Swapping side chains on a minibinder for a bleomycin resistance protein

The target is a bleomycin resistance protein from an unclassified Curtobacterium, possibly just one domain of it: MTSFLDGATAGRYRAEDTVRTAPGGPVSDDEPKLDDVARQRVVPILRVFDHELAQRFYCDHLGFTWQWEHRFEPDLPVYAQVVRDGAVLHLSEHHGDATPGGAVMIVVPDVQALHDDLIAQHHPNSRPGLSDDAWGRTMTVTDPFGNRLVFWQRS

The starting minibinder has 67 residues: NDASEEEREELRRLYDEFLRIGKEKLLENFSEDAFERFGEFQIAADAAYESGNPEQLREVIEELRRQ

In silico complex, binder last:
Amino acid sequence: MTSFLDGATAGRYRAEDTVRTAPGGPVSDDEPKLDDVARQRVVPILRVFDHELAQRFYCDHLGFTWQWEHRFEPDLPVYAQVVRDGAVLHLSEHHGDATPGGAVMIVVPDVQALHDDLIAQHHPNSRPGLSDDAWGRTMTVTDPFGNRLVFWQRS
Amino acid sequence: NDASEEEREELRRLYDEFLRIGKEKLLENFSEDAFERFGEFQIAADAAYESGNPEQLREVIEELRRQ
């Protein structure tokens, strides 16, 4: 199947579909987090080509929580929801769900604190820069798949 | 591109191999500098894939392996 979205809109989730709350962790019946999704009017879908790299970047490095993932079969592409401080993203290994190299802007209350947390992780070749302008302060990071995340502290 | 079905199948296998090697290297060096370098390889791999030229894609893979 080339698209999670085509399967979902056709109403064709089947009992054998696999849904997990976290890779390698306990499976939870409490998926997805409705309050987070209901509050965010737009959920960006970003293309990833490998869910292990995505987990390492989004979860281990940036502090997102891998809330749930879906596969039509155990060896098929992953579609996942990740969340950080109420910002919800979908990550898809499905070729048909998104074009590679997407970009999102994520409003955060304190971009300096996020920057300091990333620096404290002791990544020897990563020093994300802060940029100031009339609309606020931003920090841009690039994921392993060419997607750009712009964390934005407004005025 | 006028690539035969046999060449298209070979291109798909090579592109999957390219991504697999890239994943291994990015896991070994998980940094934005490595992501940018891999991005340069990905541009070359995509160009080879779109041209329908398996030899060009094999060359990209060989150079990636040497990194």
């Amino acid at each position: 199947m080339t698209s999670f979205l085509d399967g979902a809109t056709a109403g064709r989730y089947r009992a054998e579909d696999t849904v997990r709350t976290a890779p390698g962790g306990p499976v939870s019946d409490d998926e997805p987090k409705l309050d987070d999704v209901a509050r965010q009017r737009v959920v960006p879908i970003l293309r990833v080509f490998d869910h292990e790299l995505a987990q390492r970047f989004y979860c281990d490095h940036l502090g997102f929580t891998w809330q749930w993932e879906h596969r039509f079969e155990p060896d098929l592409p992953v579609y996942a929801q990740v969340v950080r401080d109420g910002a919800v993203l979908h990550l898809s290994e499905h070729h048909g769900d998104a074009t590679p190299g997407g970009a999102v802007m994520i409003v955060v209350p304190d971009v300096q604190a996020l920057h300091d947390d990333l620096i404290a992780q002791h990544h020897p070749n990563s020093r994300p820069g802060l940029s100031d302008d009339a609309w606020g302060r931003t920090m841009t990071v690039t994921d392993p798949f060419g997607n750009r995340l712009v964390f934005w502290q407004r005025s | 591109n006028d690539a035969s079905e046999e060449e298209r199948e070979e291109l798909r296998r090579l592109y999957d191999e390219f991504l697999r090697i890239g994943k291994e290297k990015l896991l070994e060096n998980f940094s934005e500098d490595a992501f940018e370098r891999f991005g340069e390889f990905q541009i070359a791999a995509d160009a080879a894939y779109e041209s329908g030229n398996p030899e060009q894609l094999r060359e990209v893979i060989e150079e990636l392996r040497r990194q």

All structures and changes in binding described here are predictions, not measurements.

The target's site offers nonpolar surface at F49, L53, F57, P100, P144 and F145, along with charged residues such as R47, D50, E52 and R56. The binder meets it with its first two helices and the loop between them. At the start, binder L19 and F38 rest on target F49, binder F30 and F35 share target F57 and P144, and binder K23 pairs with target D50 and E52. Swaps always refer to the binder, and each trial is built on and compared with the best design so far.

Trial 1. What do L27Q and E32Q together do to affinity? Prediction: affinity increases. In the first helix, L27 lies against target L53, whereas glutamine only grazes L53 and R56. In the second, Q32 keeps the glutamate's hydrogen bond to the backbone of target T142 and adds packing against V141 and T142. A neutral amide may settle there more easily than a charge, though neither swap is tested alone. Both are carried forward.

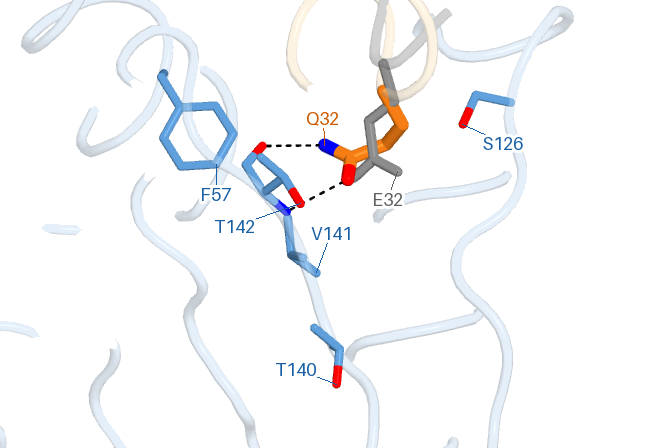
E32Q near target V141 and T142, with the old side chain gray, the new one orange and target residues blue. Each close-up shows one of several predicted models, with close polar atoms joined by dashes; the description keeps to bonds found in a majority of the models.

Trial 2. Should we expect Y49F to boost binding? Prediction: no, expect about the same. The binder's Y49, in the second helix, has no lasting contact with the target, and phenylalanine only brushes target H95. The hydroxyl seems to matter little in this setting. The tyrosine stays.

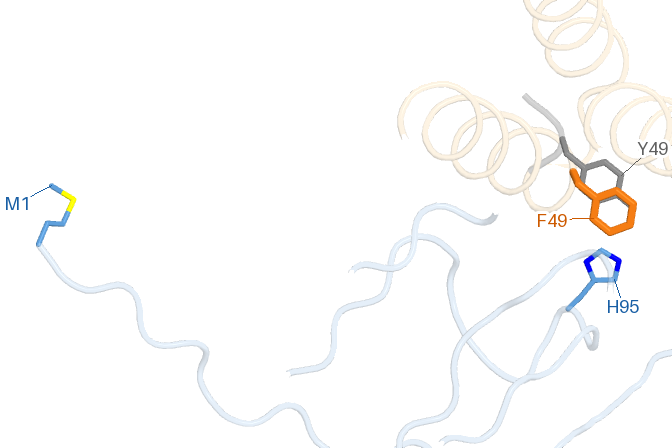
Y49F with target H95 and M1.

Trial 3. If we make F30R, E36D and D46E, do we lose affinity? Prediction: yes, it falls sharply. Beforehand, the loop residue F30 nestles among target L53, R56, F57 and P144, while binder E36 lies on target T142 and binder D46 skims target P100. The variant cannot be placed reliably, so its contacts are unknown. Putting a positive charge on a largely nonpolar patch beside R56 is a plausible cause, but the other swaps may contribute.

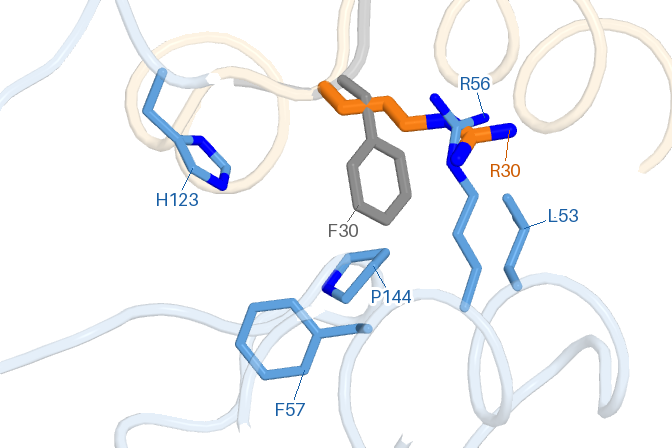
F30R, with the variant laid onto the earlier design's pose, among target L53, R56, F57 and P144.

Trial 4. Can F30D be regarded as beneficial for engaging the target? Prediction: no, it is highly detrimental. Aspartate gives up all of the ring's packing and merely grazes target S126. A hydrogen bond appears between binder Y15 and target R47 without making up the difference. This single swap suggests that the patch needs covering by a large nonpolar group, which a short, water-loving carboxylate cannot supply.

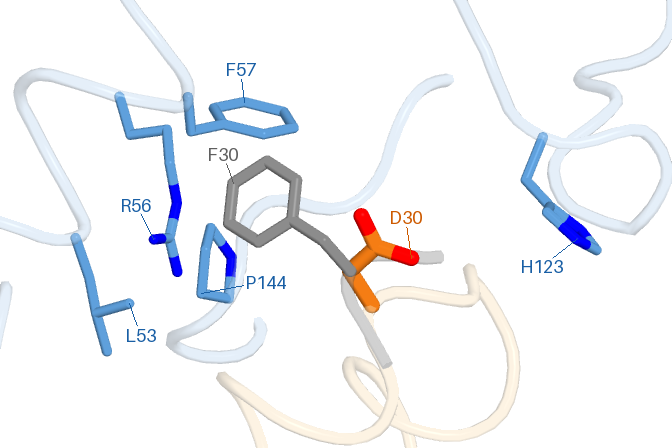
F30D with target L53, R56, F57, H123 and P144.

Trial 5. Are L26I, D33E and F35G likely to make the binder stickier? Prediction: no, much less sticky. I26 keeps the leucine's contacts with target L53 and P144 and adds target F49, while position 33 stays clear of the target either way. In the second helix, glycine removes the ring that covers target F57, T142, D143 and P144, leaving a backbone hydrogen bond to G146. Lost packing and a floppier helix are likely explanations, although the swaps cannot be separated.

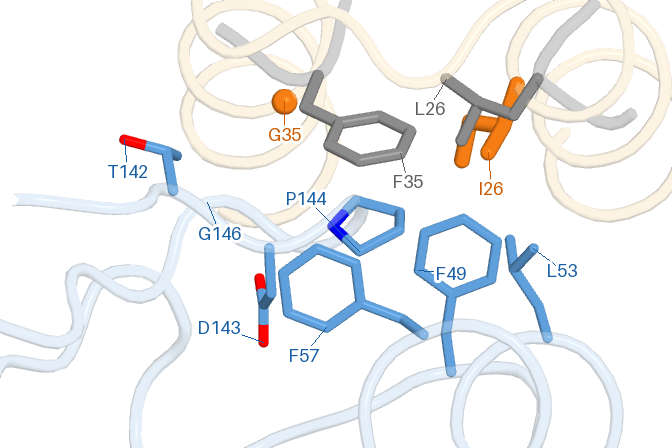
F35G and L26I with target F49, L53, F57, P144 and G146.

Trial 6. Is L26V a gain, a loss or neutral for binding? Prediction: a loss. From the first helix, leucine spans target L53 and P144, but valine reaches only L53. Both are nonpolar, so the shorter reach probably accounts for the decline.

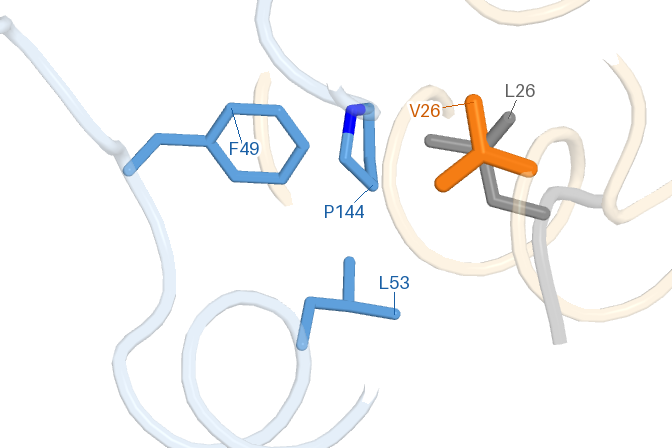
L26V with target F49, L53 and P144.

Trial 7. How do Q27E, F30P and Q42L affect affinity? Prediction: affinity decreases. E27 turns a glancing contact into a salt bridge with target R56. L42, in the second helix, settles on target P100, where glutamine only skims target F49 and F145. Proline, however, abandons the patch that F30 covers and just brushes target N125, and binder L26 leaves target L53. The new contacts apparently cannot repay those losses.

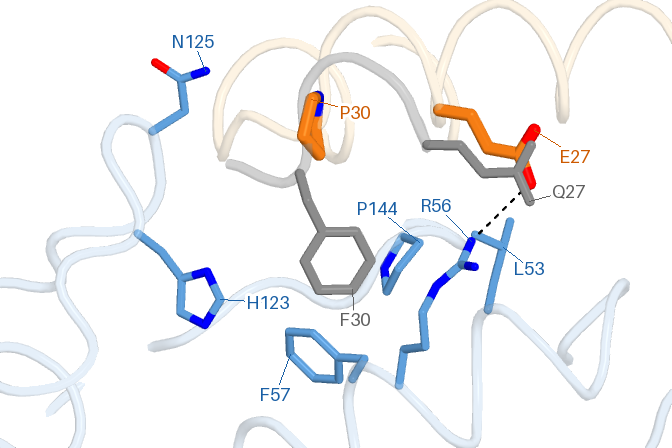
F30P and Q27E with target L53, R56, F57, N125 and P144.

Trial 8. Should we expect a boost from F30Y, F35A and Q42L? Prediction: no, expect a steep decline. Y30 keeps target P144, picks up H123 and forms hydrogen bonds with N125 and T142, but leaves L53, R56 and F57. A35 retains only target P144, and L42 again finds target P100. Neither 30 nor 35 now covers target F57, which may be the trouble, though tyrosine cannot be judged separately.

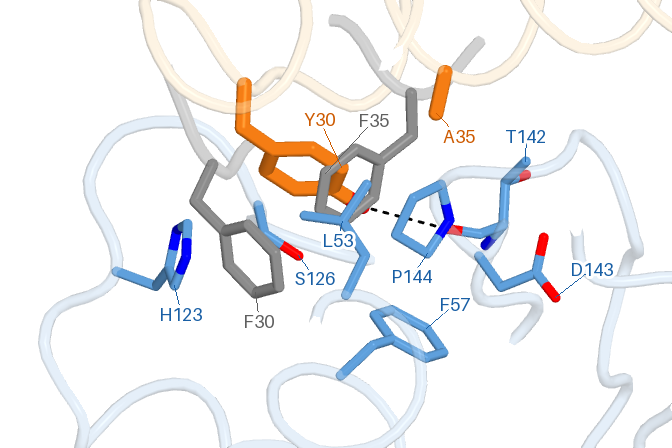
F30Y and F35A with target L53, F57, H123, T142 and P144.

Trial 9. If we make F35I, do we lose affinity? Prediction: no, we gain it. Isoleucine lets go of target T142 but holds F57, D143 and P144. Its neighbors adjust: binder F38 reaches target L53 and P144, and the backbone of binder L26 hydrogen bonds to target R56, while some first-helix packing is lost. A compact but still substantial side chain may let the helices seat differently. This becomes the best design so far.

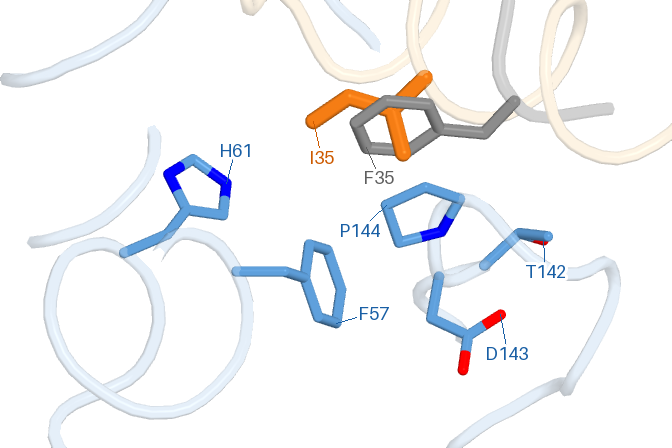
F35I with target F57, T142, D143 and P144.

Trial 10. Can Q42F be called beneficial for engaging the target? Prediction: no, it is detrimental. In this design glutamine already lies against target F49 and F145, and the ring finds only the same partners. Binder I43 loses target P100, while binder S31 gains target N125. The extra bulk may fit poorly in this pose, but the contacts do not settle the matter.

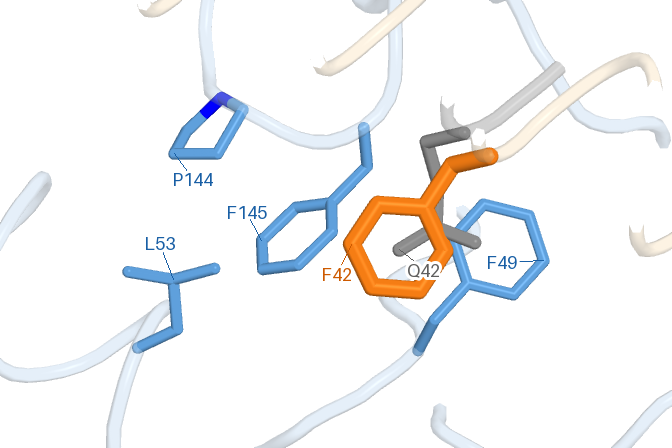
Q42F with target F49, L53, P144 and F145.

Trial 11. Is I35V likely to make the binder stickier? Prediction: no, far less sticky. Valine is just one carbon smaller than the isoleucine that rests on target F57, D143 and P144, yet no dependable bound structure emerges. It may be too small to fill the space, though there are no new contacts to check that against.

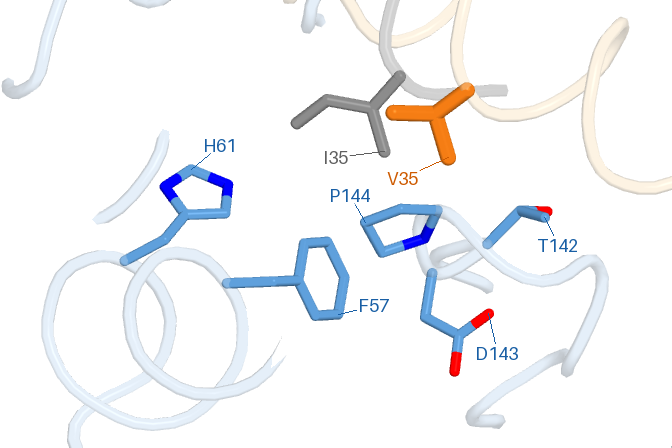
I35V with target F57, T142, D143 and P144.

Trial 12. Do I35F, Q42F and Y49F add up to a gain, a loss or neither? Prediction: a gain in binding. The binder shifts on the target, and the restored F35 recovers target T142. F42 now lies among target R47, F49, P100 and F145, a setting that suits a flat ring, and the binder's F49 meets target H95, which its tyrosine did not. Binder L19 and K23 regain their packing, and binder Y15 hydrogen bonds to target R47.

Separately, on earlier designs, Q42F was predicted to hurt and Y49F to do little, while phenylalanine at 35 trailed isoleucine. Their value therefore seems to depend on one another and on the pose. All three are carried forward.

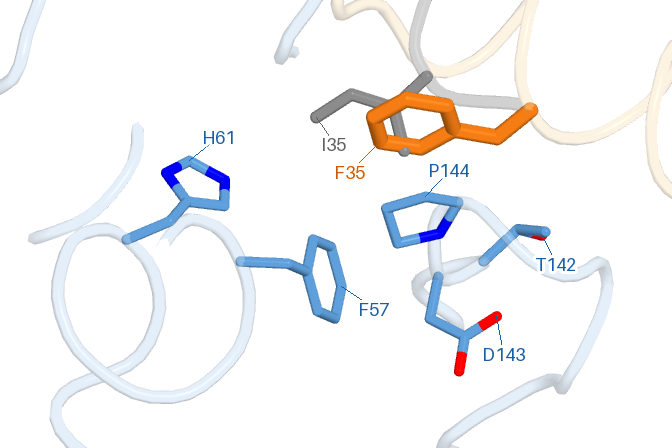
I35F with target F57, H61, T142, D143 and P144.

Trial 13. What is the effect of F35M on affinity? Prediction: affinity drops. Methionine keeps target F57 and P144 but misses T142 and D143, and binder L26 and Q32 also lose packing. A slender, flexible chain probably fills this spot less well than a ring or the branched isoleucine.

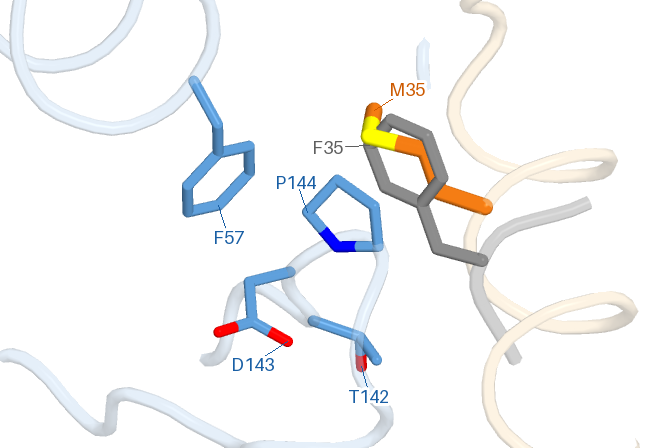
F35M with target F57, T142, D143 and P144.

Trial 14. Should we expect L26Q and F42I to boost binding? Prediction: no, expect a large decline. Q26 holds target L53 but loses the leucine's contacts with target F49 and P144. I42 keeps the ring's partners except target R47. Binder F30 also slips off target P144, and binder I43 off target P100 and G101. A polar amide seems ill suited to the nonpolar surroundings of 26, but either swap could be responsible.

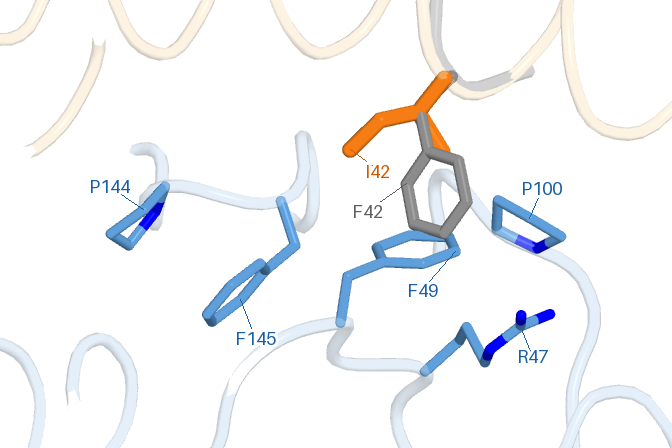
F42I with target R47, F49, P100 and F145.

Trial 15. If we make N29A and F49G, do we lose affinity? Prediction: yes, affinity falls. Loop position 29 makes no lasting contact before or after. Glycine at binder position 49 gives up target H95, and binder L26 and F38 come away from target F49. The missing ring, perhaps with a less stable helix, is the likelier cause, although N29A could affect the loop.

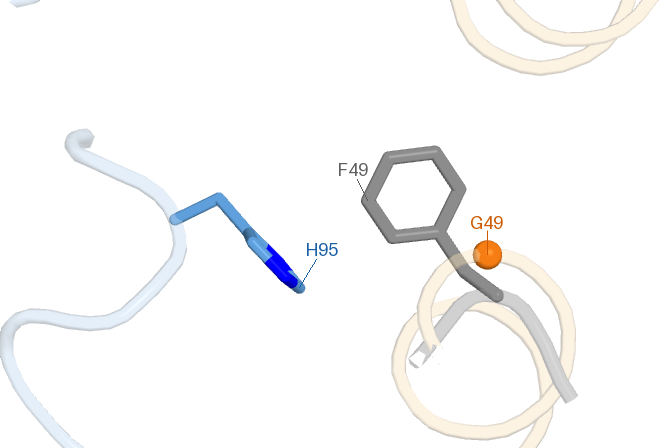
F49G beside target H95.

Trial 16. Can L19Y be regarded as beneficial for engagement? Prediction: no, it is about neutral. Like leucine, tyrosine lies against target F49 from the first helix, and it adds a hydrogen bond to target R47. Such a bond may do little more than replace bonds to water. The leucine stays.

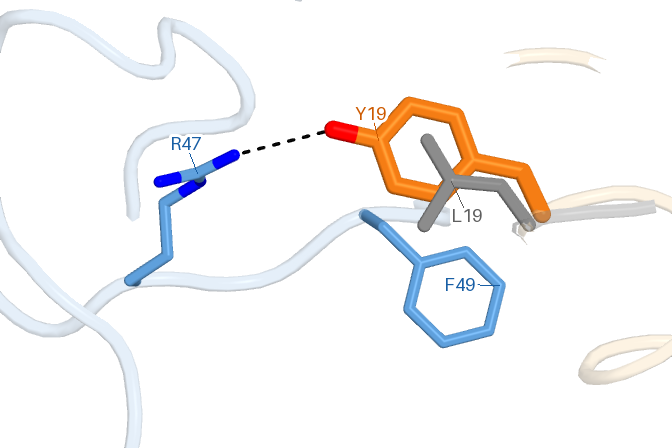
L19Y with target R47 and F49.

Trial 17. Is F49Q likely to make the binder stickier? Prediction: no, less sticky. Glutamine only brushes target H95, against which the binder's phenylalanine sits snugly. Binder F42 picks up target V48 without rescuing the design. This single swap suggests that, in the present pose, a ring at 49 earns its place.

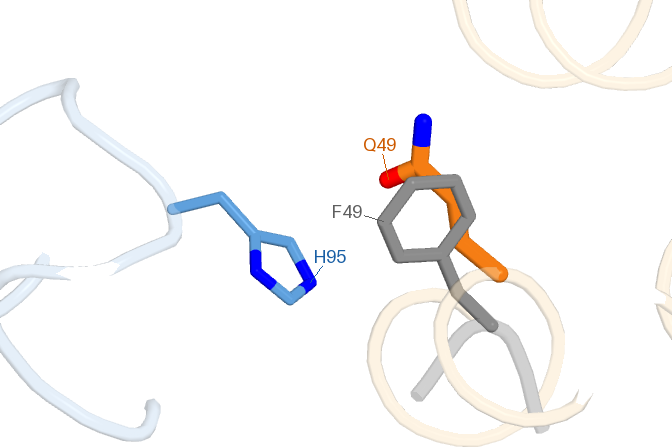
F49Q beside target H95.

Trial 18. Would you label K23E, I43F and F49Q a gain, a loss or neutral? Prediction: a large loss of binding. Lysine's salt bridges with target D50 and E52 give way to a negative charge near both, although E23 does pair with target R56. F43 keeps target P100 but loses G101, and Q49 is off target H95. Binder Y15, L19 and L26 also shed contacts. F49Q is already unfavorable alone, and charge repulsion plausibly deepens the loss, with I43F's share unknown.

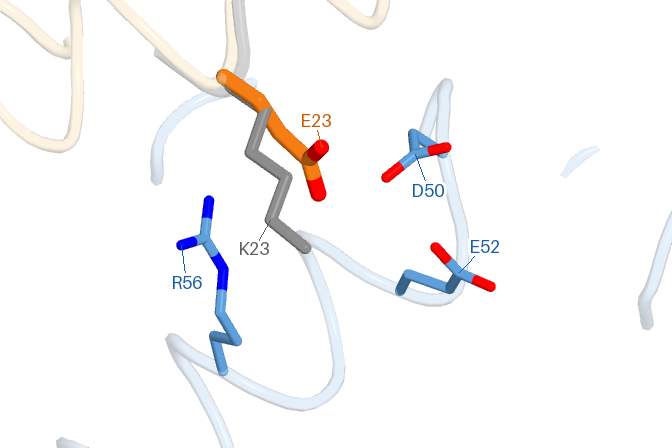
K23E, with the old binder laid onto the new pose, near target D50, E52 and R56.

Trial 19. How do R12E, G22H and F38Y change affinity? Prediction: it decreases greatly. Position 12 stays away from the target, and histidine at 22 trades glycine's faint contact with target F49 for one with P144. Y38 loses the phenylalanine's packing on target F49. The added hydroxyl or the bulk at 22 could disturb how the helices fit together, but the contacts explain little of so large a drop.

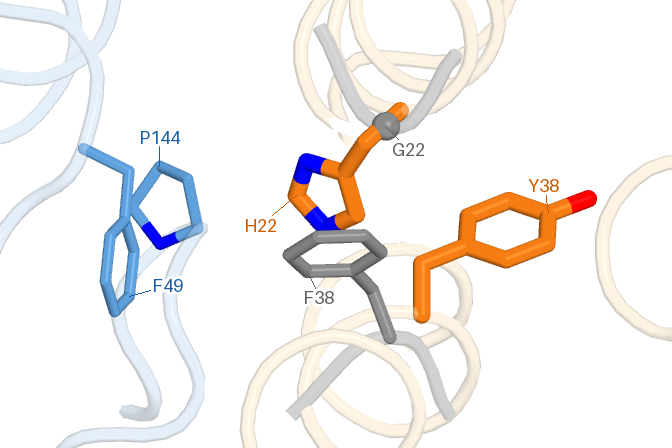
G22H and F38Y with target F49 and P144.

The best design overall comes from trial 12 and carries L27Q, E32Q, Q42F and Y49F. It is predicted to bind far better than the start, with a confidently modelled interface: NDASEEEREELRRLYDEFLRIGKEKLQENFSQDAFERFGEFFIAADAAFESGNPEQLREVIEELRRQ

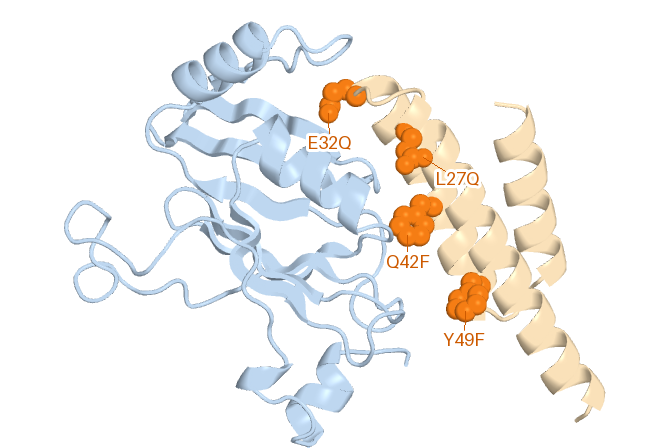
The whole final complex, with the target pale blue, the binder pale orange and side chains that differ from the start as orange spheres.

What, then, does this target want? The predictions favor large nonpolar side chains at the center of the interface. That means phenylalanine at binder position 30, over target L53, R56, F57 and P144, and leucine at 26, reaching target F49, L53 and P144. Position 35 needs bulk against target F57, D143 and P144: isoleucine serves in one pose, and phenylalanine in the best design. Alongside F35, the predictions favor phenylalanines at 42 and 49 together, the first among target R47, F49, P100 and F145 and the second on target H95.

Around these, the favored design keeps binder K23 beside target D50 and E52, binder Q32 on target T142, binder F38 on target F49 and binder I43 on target P100, though the evidence for each comes from combined swaps. Position 19 accepts leucine or tyrosine.

The predictions disfavor charge at 30, valine at 26, valine or methionine at 35 and glutamine at 49, and they cast suspicion on an acid at 23. They also give little reason to trade nonpolar packing for an extra hydrogen bond or salt bridge.